Mutating a minibinder against the copper chaperone CopZ

Let us begin with a tyrosine. It lay on a helix of our target, the copper chaperone CopZ from Thermoflavifilum, and both ends of an 81-residue minibinder reached it. All the structures and binding outcomes here were predicted by computation, not measured.

The target sequence was: MNLYRKLFLLAGLTLLLISHAASAQRAVATVRIQTNIQKCEACKQILLNYLKREPGIISANVNTYNKIVTVRYYTERTNPLYIEYAIANAGFDADTVKANPDSYQLLPPCCKDTTSQQKPPANK

The starting binder was: DKFAVEKISDAIKDFLTIKAVLRAQMKKIIDDHEKEGGDPKELRKLLRRIYRFFMRIALRQMLRRIRYPIEMALRYAKYMQ

Here is the predicted structure of the unmutated complex.
Amino acid sequence: MNLYRKLFLLAGLTLLLISHAASAQRAVATVRIQTNIQKCEACKQILLNYLKREPGIISANVNTYNKIVTVRYYTERTNPLYIEYAIANAGFDADTVKANPDSYQLLPPCCKDTTSQQKPPANK
Amino acid sequence: DKFAVEKISDAIKDFLTIKAVLRAQMKKIIDDHEKEGGDPKELRKLLRRIYRFFMRIALRQMLRRIRYPIEMALRYAKYMQ
């Protein structure tokens, strides 16, 4: 094998390694997250629009009857905990993560759980 | 954040792998050239230039790969106080 062919193979191998390191994230997973979302179409759309903008999410489905949000996502770009934070940031409880209170306060009245809401001096 | 640490570690590992493979293959090329009776001096100069070129590309790629998990970790850090 002559020197030219060895140099060509070196450059090709190096480019291949660089390309593999930059490869697209394709592993997909699904997570089911329990929320406190109310049976209100406005709530559902608010959450879906928020999740549509979050990095790494492919799709989301909100079931307002059992309050489960099912999220398909790229495992290289996000994880279930970050998705729970995104739901909390939209104003809804997500499993053990409590809703961001600022975002919760901005929700329409039909989205707020008045039956389980404590009437505390601290407003939450 | 275990997620961010894992992704940063993967980026660094890939960079170090590129470095190690490139250095090993360059040594083999020089050794084979010397066995064939060639003068390695000019070949070392050429390979050093090639090494620097690819390592700049690999470093830039590694830095880009590290940025995303850091930004994601910062995005959600305040909600886990």

The binder's two helices lay against a largely hydrophobic target helix, from Leu3 to Ala21. They also covered a more polar patch around that tyrosine, Tyr82, including the target's Glu54, Glu76 and Asn89. Each trial mutated the best design so far, which I will call the parent.

Trial 1 put serine in place of Met26 and arginine in place of Ile30, on the binder's first helix. Met26 had only grazed target Leu10, and Ile30 had no lasting contact. Next to the parent, the variant was predicted to bind better, and both mutations were kept. Neither new side chain added a contact, although binder Ile29 now reached target Leu7, and binder Tyr79 reached target Ala88. The benefit was presumably indirect.

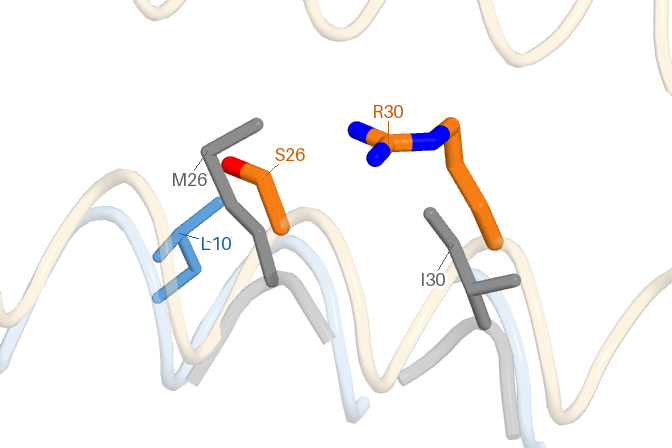
Serine in place of Met26 and arginine in place of Ile30, with target Leu10; old side chains are gray, new ones orange and target residues blue. Here and below, any dashes link polar atoms that lie close in one sampled model; the text follows the consensus of the predictions, so the two can differ.

Trial 2 put glutamate in place of Lys7, a first-helix residue that formed a salt bridge with target Glu76. With this mutation, the modelled binder held the target less firmly. Glu7 hardly met Glu76, probably because an attractive pair of charges had become a repulsive one.

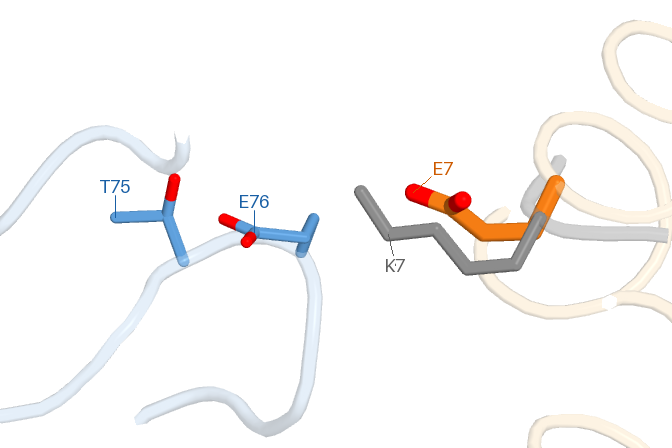
Glutamate in place of Lys7, with target Thr75 and Glu76.

Trial 3 tried histidine in place of that same Lys7, with phenylalanine in place of Ile29, which rested against target Lys6, Leu7 and Leu10. When these were applied, predicted binding went down sharply. His7 hydrogen-bonded to the backbone of target Glu76 but made no salt bridge, and Phe29 missed Leu7. Losing the positive charge plausibly mattered, though either mutation could have contributed.

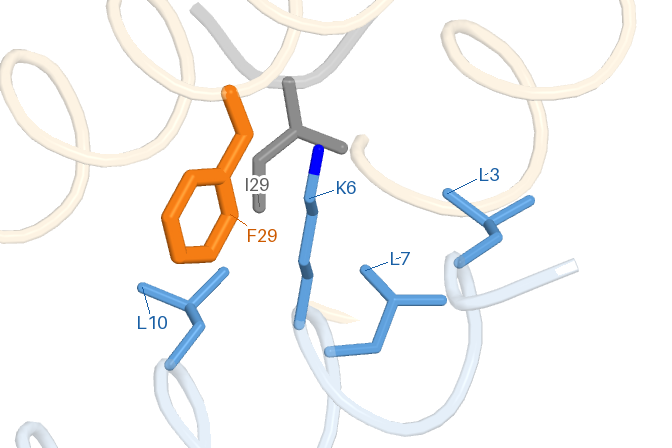
Phenylalanine in place of Ile29, with target Leu3, Lys6, Leu7 and Leu10.

Trial 4 restored methionine in place of Ser26, which brushed target Leu10, and put arginine in place of Tyr76. That second-helix tyrosine hydrogen-bonded to target Glu54 and lay against Tyr82, Tyr85 and Ala86. With both installed, the design was computed to be an inferior binder. Met26 still only brushed Leu10. Arg76 formed a salt bridge with Glu54 and bonded to the backbone of target Arg77, but left Tyr85 and Ala86, while binder Arg75 lost its own bridge to Glu54. The arginine may have traded packing for a charge pair the binder already had.

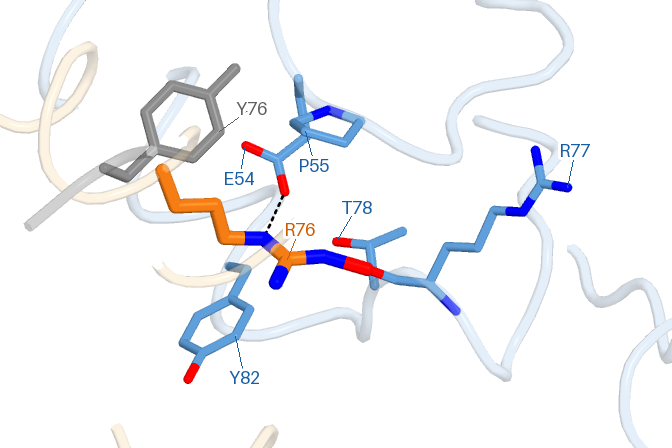
Arginine in place of Tyr76, with target Glu54, Arg77 and Tyr82, and the old binder laid onto the new pose.

Trial 5 put isoleucine in place of that same Tyr76, and serine in place of Asp1, which touched and hydrogen-bonded to target Tyr82 from the binder's tip. With these present, the predicted hold loosened. Ser1 kept its hydrogen bond, but Ile76 touched only Tyr82, and binder Tyr79 lost its bond to target Asn89. Thinner coverage of this patch was a likely cause.

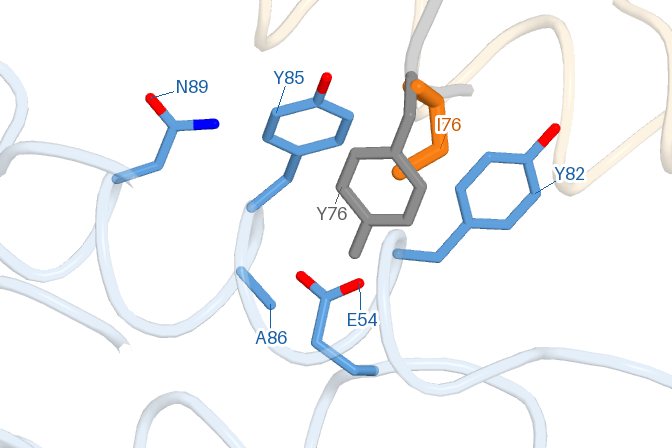
Isoleucine in place of Tyr76, with target Glu54, Tyr82, Tyr85, Ala86 and Asn89.

Trial 6 put asparagine in place of Pro69, a second-helix residue with no consistent target contact. Compared with the parent, this variant was predicted to bind better, and it was carried forward. Asn69 made no lasting contact either, so the interface did not explain the gain. Proline lacks the backbone hydrogen that helices use for bonding, and replacing it may have steadied the helix.

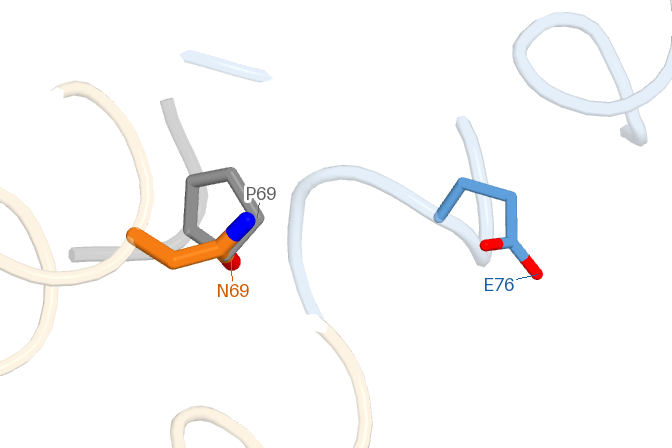
Asparagine in place of Pro69, with target Glu76.

Trial 7 put phenylalanine in place of Val21, which met target Leu13 and Leu17 from the first helix. With it, the modelled binder held the target more firmly and became the parent. Phe21 met the same leucines, and its neighbour Leu22 gained contact with target Thr14. The larger side chain may have improved the hydrophobic fit, at least in this parent.

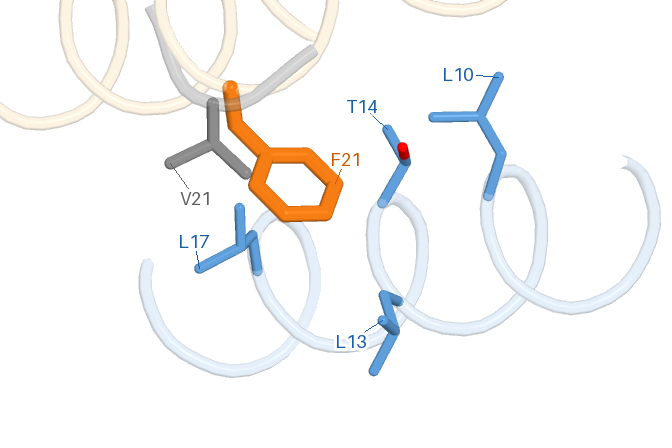
Phenylalanine in place of Val21, with target Leu10, Leu13, Thr14 and Leu17.

Trial 8 combined tyrosine in place of Phe15, alanine in place of Leu43 and valine in place of Gln61. Phe15 had no regular partner on the target. On the second helix, Leu43 touched target Leu3, and Gln61 hydrogen-bonded to the backbone of target Ile18. Once these were applied, predicted binding went up, and all three were kept. Tyr15 stayed off the interface, Ala43 still touched Leu3, and Val61 settled against target Ala21 and Ala22. Binder His33 also reached Leu3, and binder Glu36 gained a salt bridge with target Lys6. Valine plausibly suited those small nonpolar alanines, but no mutation could be credited alone.

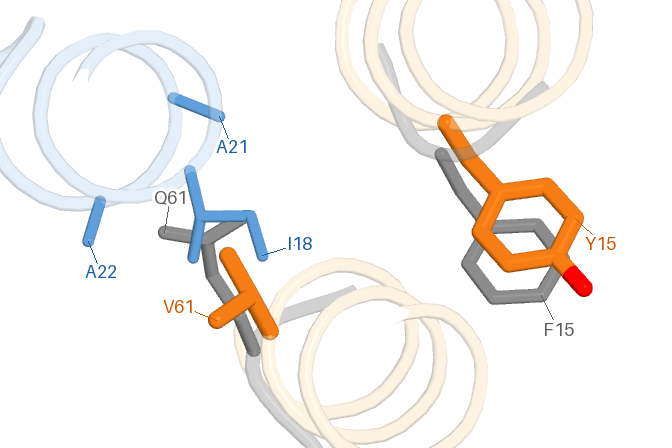
Valine in place of Gln61 and tyrosine in place of Phe15, with target Ile18, Ala21 and Ala22.

Trial 9 put lysine in place of both Ala4 and Glu42, and serine in place of Met72. Ala4 grazed target Tyr82, while on the second helix Glu42 hydrogen-bonded to target Tyr4 and Met72 lay against target Pro55 and Tyr82. With these installed, the design was predicted to be a far inferior binder. Lys4 skimmed target Arg77 and Lys42 kept the bond to Tyr4, but Ser72 did not reach Tyr82. Binder Tyr68 lost its packing against Pro55 and its bond to Arg77, and binder Lys7 lost its salt bridge. Removing the long methionine may have undermined this region.

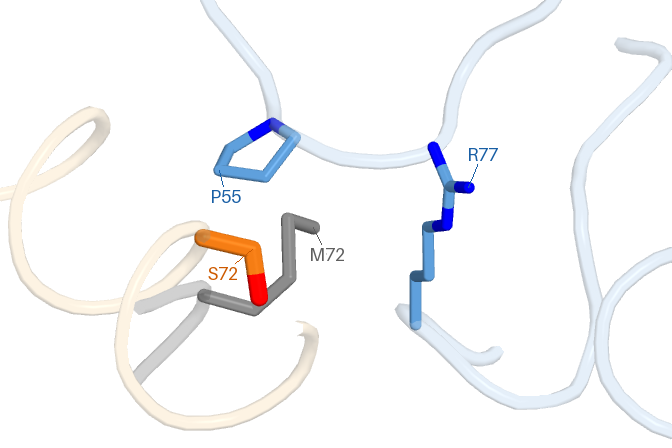
Serine in place of Met72, with target Pro55 and Arg77, and the old binder laid onto the new pose.

Trial 10 isolated lysine in place of Glu42, the partner of target Tyr4. With only this present, the predicted hold stayed about the same. Lys42 hydrogen-bonded to Tyr4 and leaned against it, consistent with a tyrosine's ability to partner either charge. That pointed toward the other mutations as the source of the previous loss.

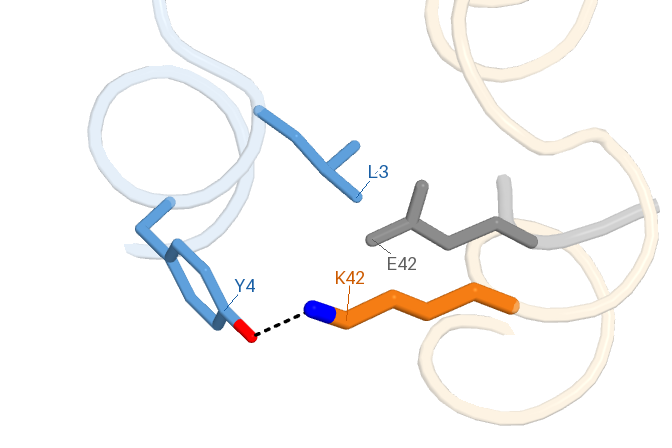
Lysine in place of Glu42, with target Leu3 and Tyr4.

Trial 11 put leucine in place of Tyr79, near the end of the second helix. The tyrosine lay against target Tyr85, Ala88, Asn89 and Val97, with a hydrogen bond to Asn89 and a backbone one to Tyr85. Next to the parent, the variant was predicted to bind far worse. The binder shifted, Leu79 met only target Tyr82, and binder Asp1 let go of that residue. Leucine apparently could not replace the broad ring and its polar interactions.

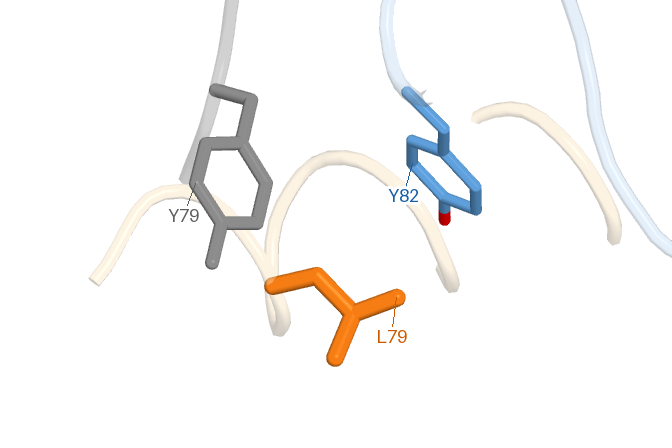
Leucine in place of Tyr79, with target Tyr82, and the old binder laid onto the new pose.

Trial 12 brought tyrosine in place of Phe3, lysine in place of Glu42 and arginine in place of Glu71. Phe3, early in the first helix, nestled against target Arg77, Thr78, Asn79 and Tyr82. Glu42 bonded to target Tyr4, and Glu71 had no stable contact. With these mutations, the modelled binder held the target much less firmly. It moved, leaving Tyr3 against target Pro80, Lys42 scarcely at Tyr4 and Arg71 unengaged. The added hydroxyl may have fitted poorly in the phenylalanine's niche, though it was not tested alone.

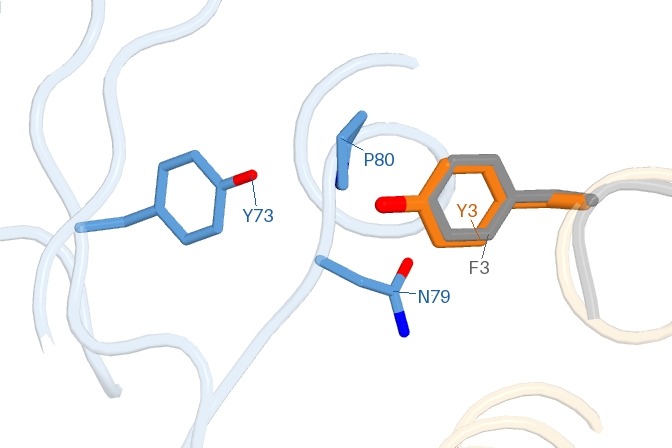
Tyrosine in place of Phe3, with target Tyr73, Asn79 and Pro80, and the old binder laid onto the new pose.

Trial 13 returned valine in place of Phe21, which by now touched target Leu10, Leu13 and Leu17. When this was applied, predicted binding stayed roughly flat, and the parent kept its phenylalanine. Val21 touched only Leu17, so the contacts did not explain the tie. The ring's earlier advantage perhaps depended on the surrounding sequence, which had since changed.

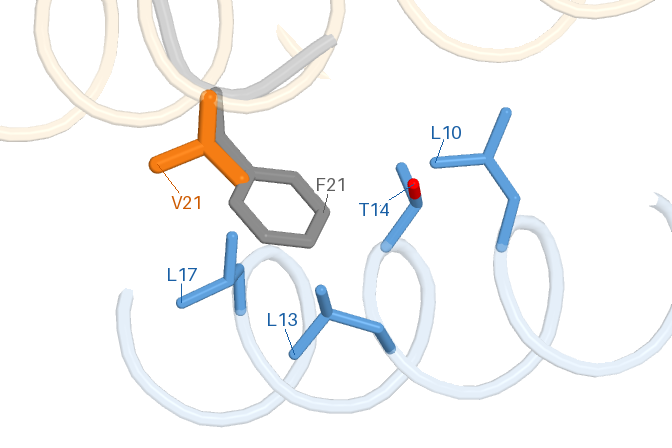
Valine in place of Phe21, with target Leu10, Leu13, Thr14 and Leu17.

Trial 14 put threonine in place of Asp14, isoleucine in place of Leu46 and leucine in place of Phe54. All faced the target's hydrophobic helix: Asp14 at its Ala21, Leu46 at its Tyr4 and Leu7, and Phe54 across its Ala11, Thr14, Leu15 and Ile18. With these installed, the design was computed to be an inferior binder. Ile46 kept its partners, but Thr14 of the binder only grazed Ala21, and Leu54 fell short of Ile18. Reduced packing was the likely cost.

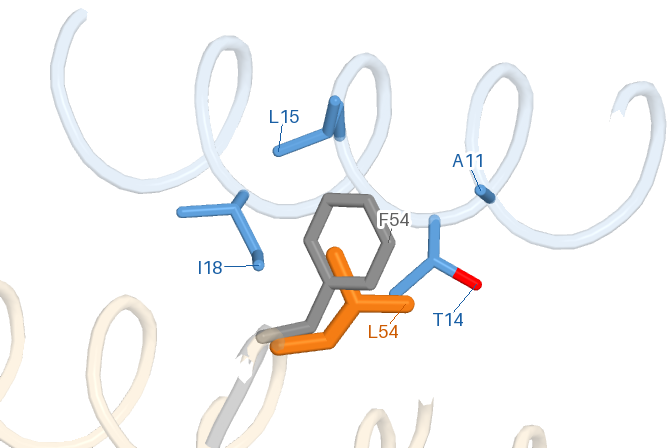
Leucine in place of Phe54, with target Ala11, Thr14, Leu15 and Ile18.

Trial 15 put glutamate in place of Ser26, which brushed target Leu10, and tyrosine in place of Ile50, which met target Leu7 from the second helix. With both present, the predicted hold loosened greatly. Glu26 had no lasting contact, while Tyr50 spread over target Leu7, Leu10 and Ala11 and made hydrogen bonds, including one to Thr14. However, the binder shifted, taking its Phe3 off target Thr78 and Tyr82, and its Tyr68 off target Pro55. Making room for the ring may have cost these distant contacts.

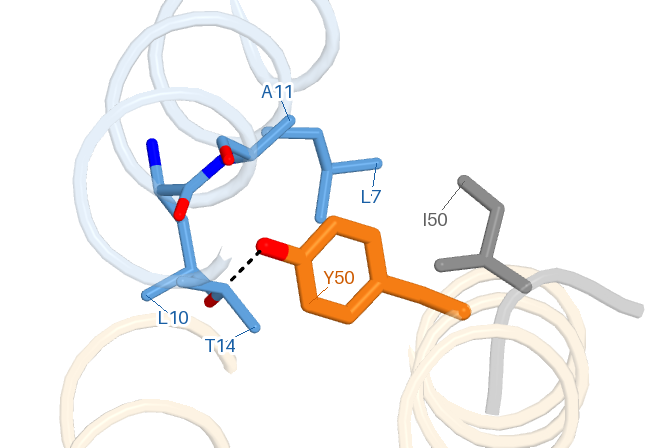
Tyrosine in place of Ile50, with target Leu7, Leu10, Ala11 and Thr14.

Trial 16 put glutamate in place of Tyr79, the ring against target Tyr85, Ala88, Asn89 and Val97. Beside the parent, this variant was predicted to bind far worse. The binder was displaced, Glu79 merely skimmed target Ile58, and binder Asp1 again left target Tyr82. Since neither a charged nor an aliphatic replacement had served, the tyrosine probably helped anchor the whole arrangement.

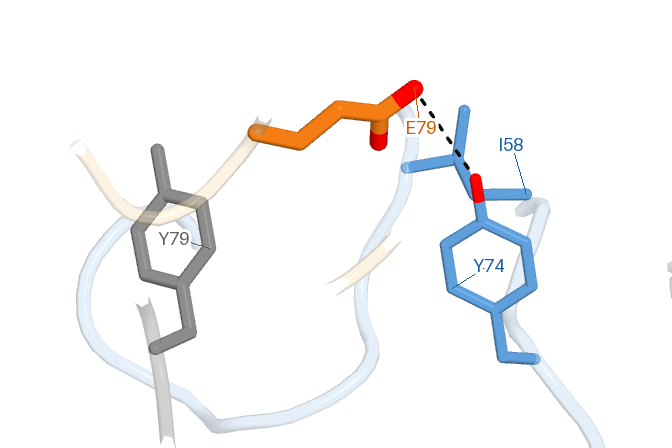
Glutamate in place of Tyr79, with target Ile58 and Tyr74, and the old binder laid onto the new pose.

Trial 17 combined tyrosine in place of Phe3, aspartate in place of Glu36 and tryptophan in place of Phe54. Phe3 occupied its niche by target Tyr82, Glu36 paired with target Lys6, and Phe54 covered the hydrophobic helix. When these were applied, predicted binding fell steeply. Trp54 kept the same partners, but the binder moved, Tyr3 retained only target Arg77, and the shorter Asp36 lost the salt bridge. Tyr3 was again a suspect, though its effect could not be separated from the others.

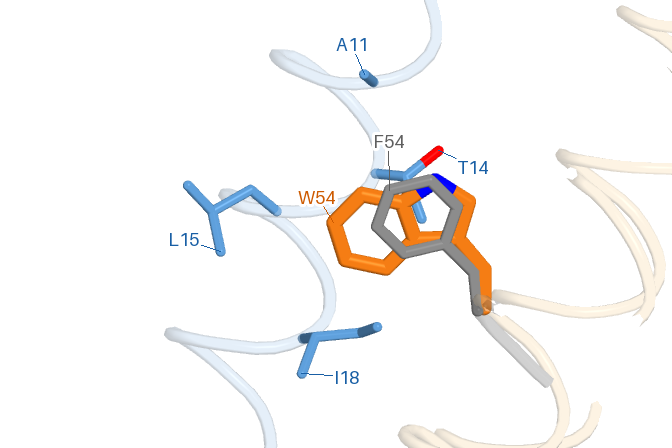
Tryptophan in place of Phe54, with target Ala11, Thr14, Leu15 and Ile18, and the old binder laid onto the new pose.

Trial 18 put methionine in place of Val61, which touched target Ala21 and Ala22, and leucine in place of Tyr76, which bonded to target Glu54 and lay against Tyr82, Tyr85 and Ala86. With these, the modelled binder proved roughly equivalent, and the parent stayed. Met61 turned to target Ile18. Leu76 kept Tyr82 and Tyr85, while binder Tyr79 took over Glu54 and Ala86. That compensation, absent with arginine or isoleucine, may explain the tolerance.

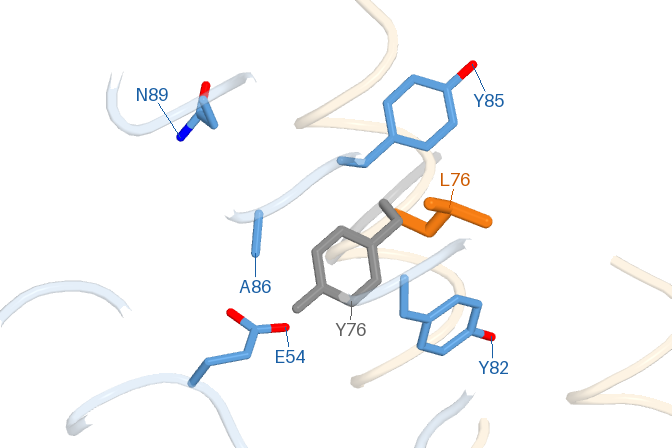
Leucine in place of Tyr76, with target Glu54, Tyr82, Tyr85, Ala86 and Asn89.

The best design overall was therefore the one from trial 8, predicted to bind far better than the start, with a confidently modelled interface. It carried Tyr15, Phe21, Ser26, Arg30, Ala43, Val61 and Asn69.

Its sequence was: DKFAVEKISDAIKDYLTIKAFLRAQSKKIRDDHEKEGGDPKEARKLLRRIYRFFMRIALRVMLRRIRYNIEMALRYAKYMQ

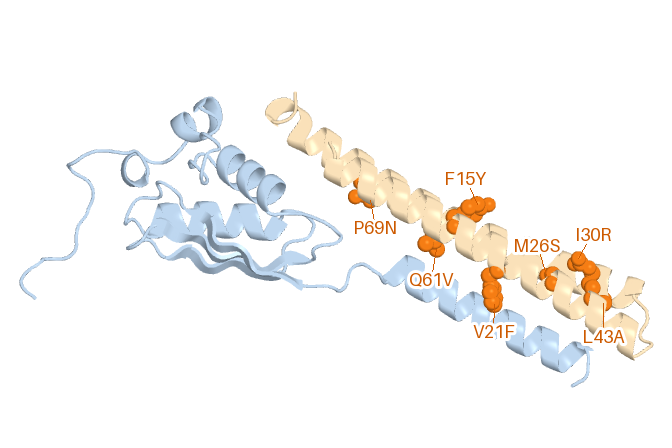
The final complex, with the target pale blue, the binder pale orange and side chains that differ from the start as orange spheres.

So what did this target want from a binder? Around the target's Tyr82, the predictions favored a binder with tyrosine at position 79 and a positive charge at 7, facing target Glu76. Less directly, since mutations came in groups, they favored phenylalanine at 3, methionine at 72, and a side chain at 76 able to cover both target Tyr82 and Tyr85, as tyrosine and leucine did.

Along the target's hydrophobic helix, they favored nonpolar residues of fitting size, again on evidence from combined mutations: isoleucine at 50, phenylalanine at 54 and valine or perhaps methionine at 61, with glutamate at 36 reaching target Lys6. Position 21 ultimately accepted valine or phenylalanine, and 42 accepted either charge. The predictions argued against proline at 69, a negative charge at 7 and giving up the tyrosine at 79, and more tentatively against a hydroxyl on the ring at 3 or extra bulk at 50, where new local contacts came with losses across the interface.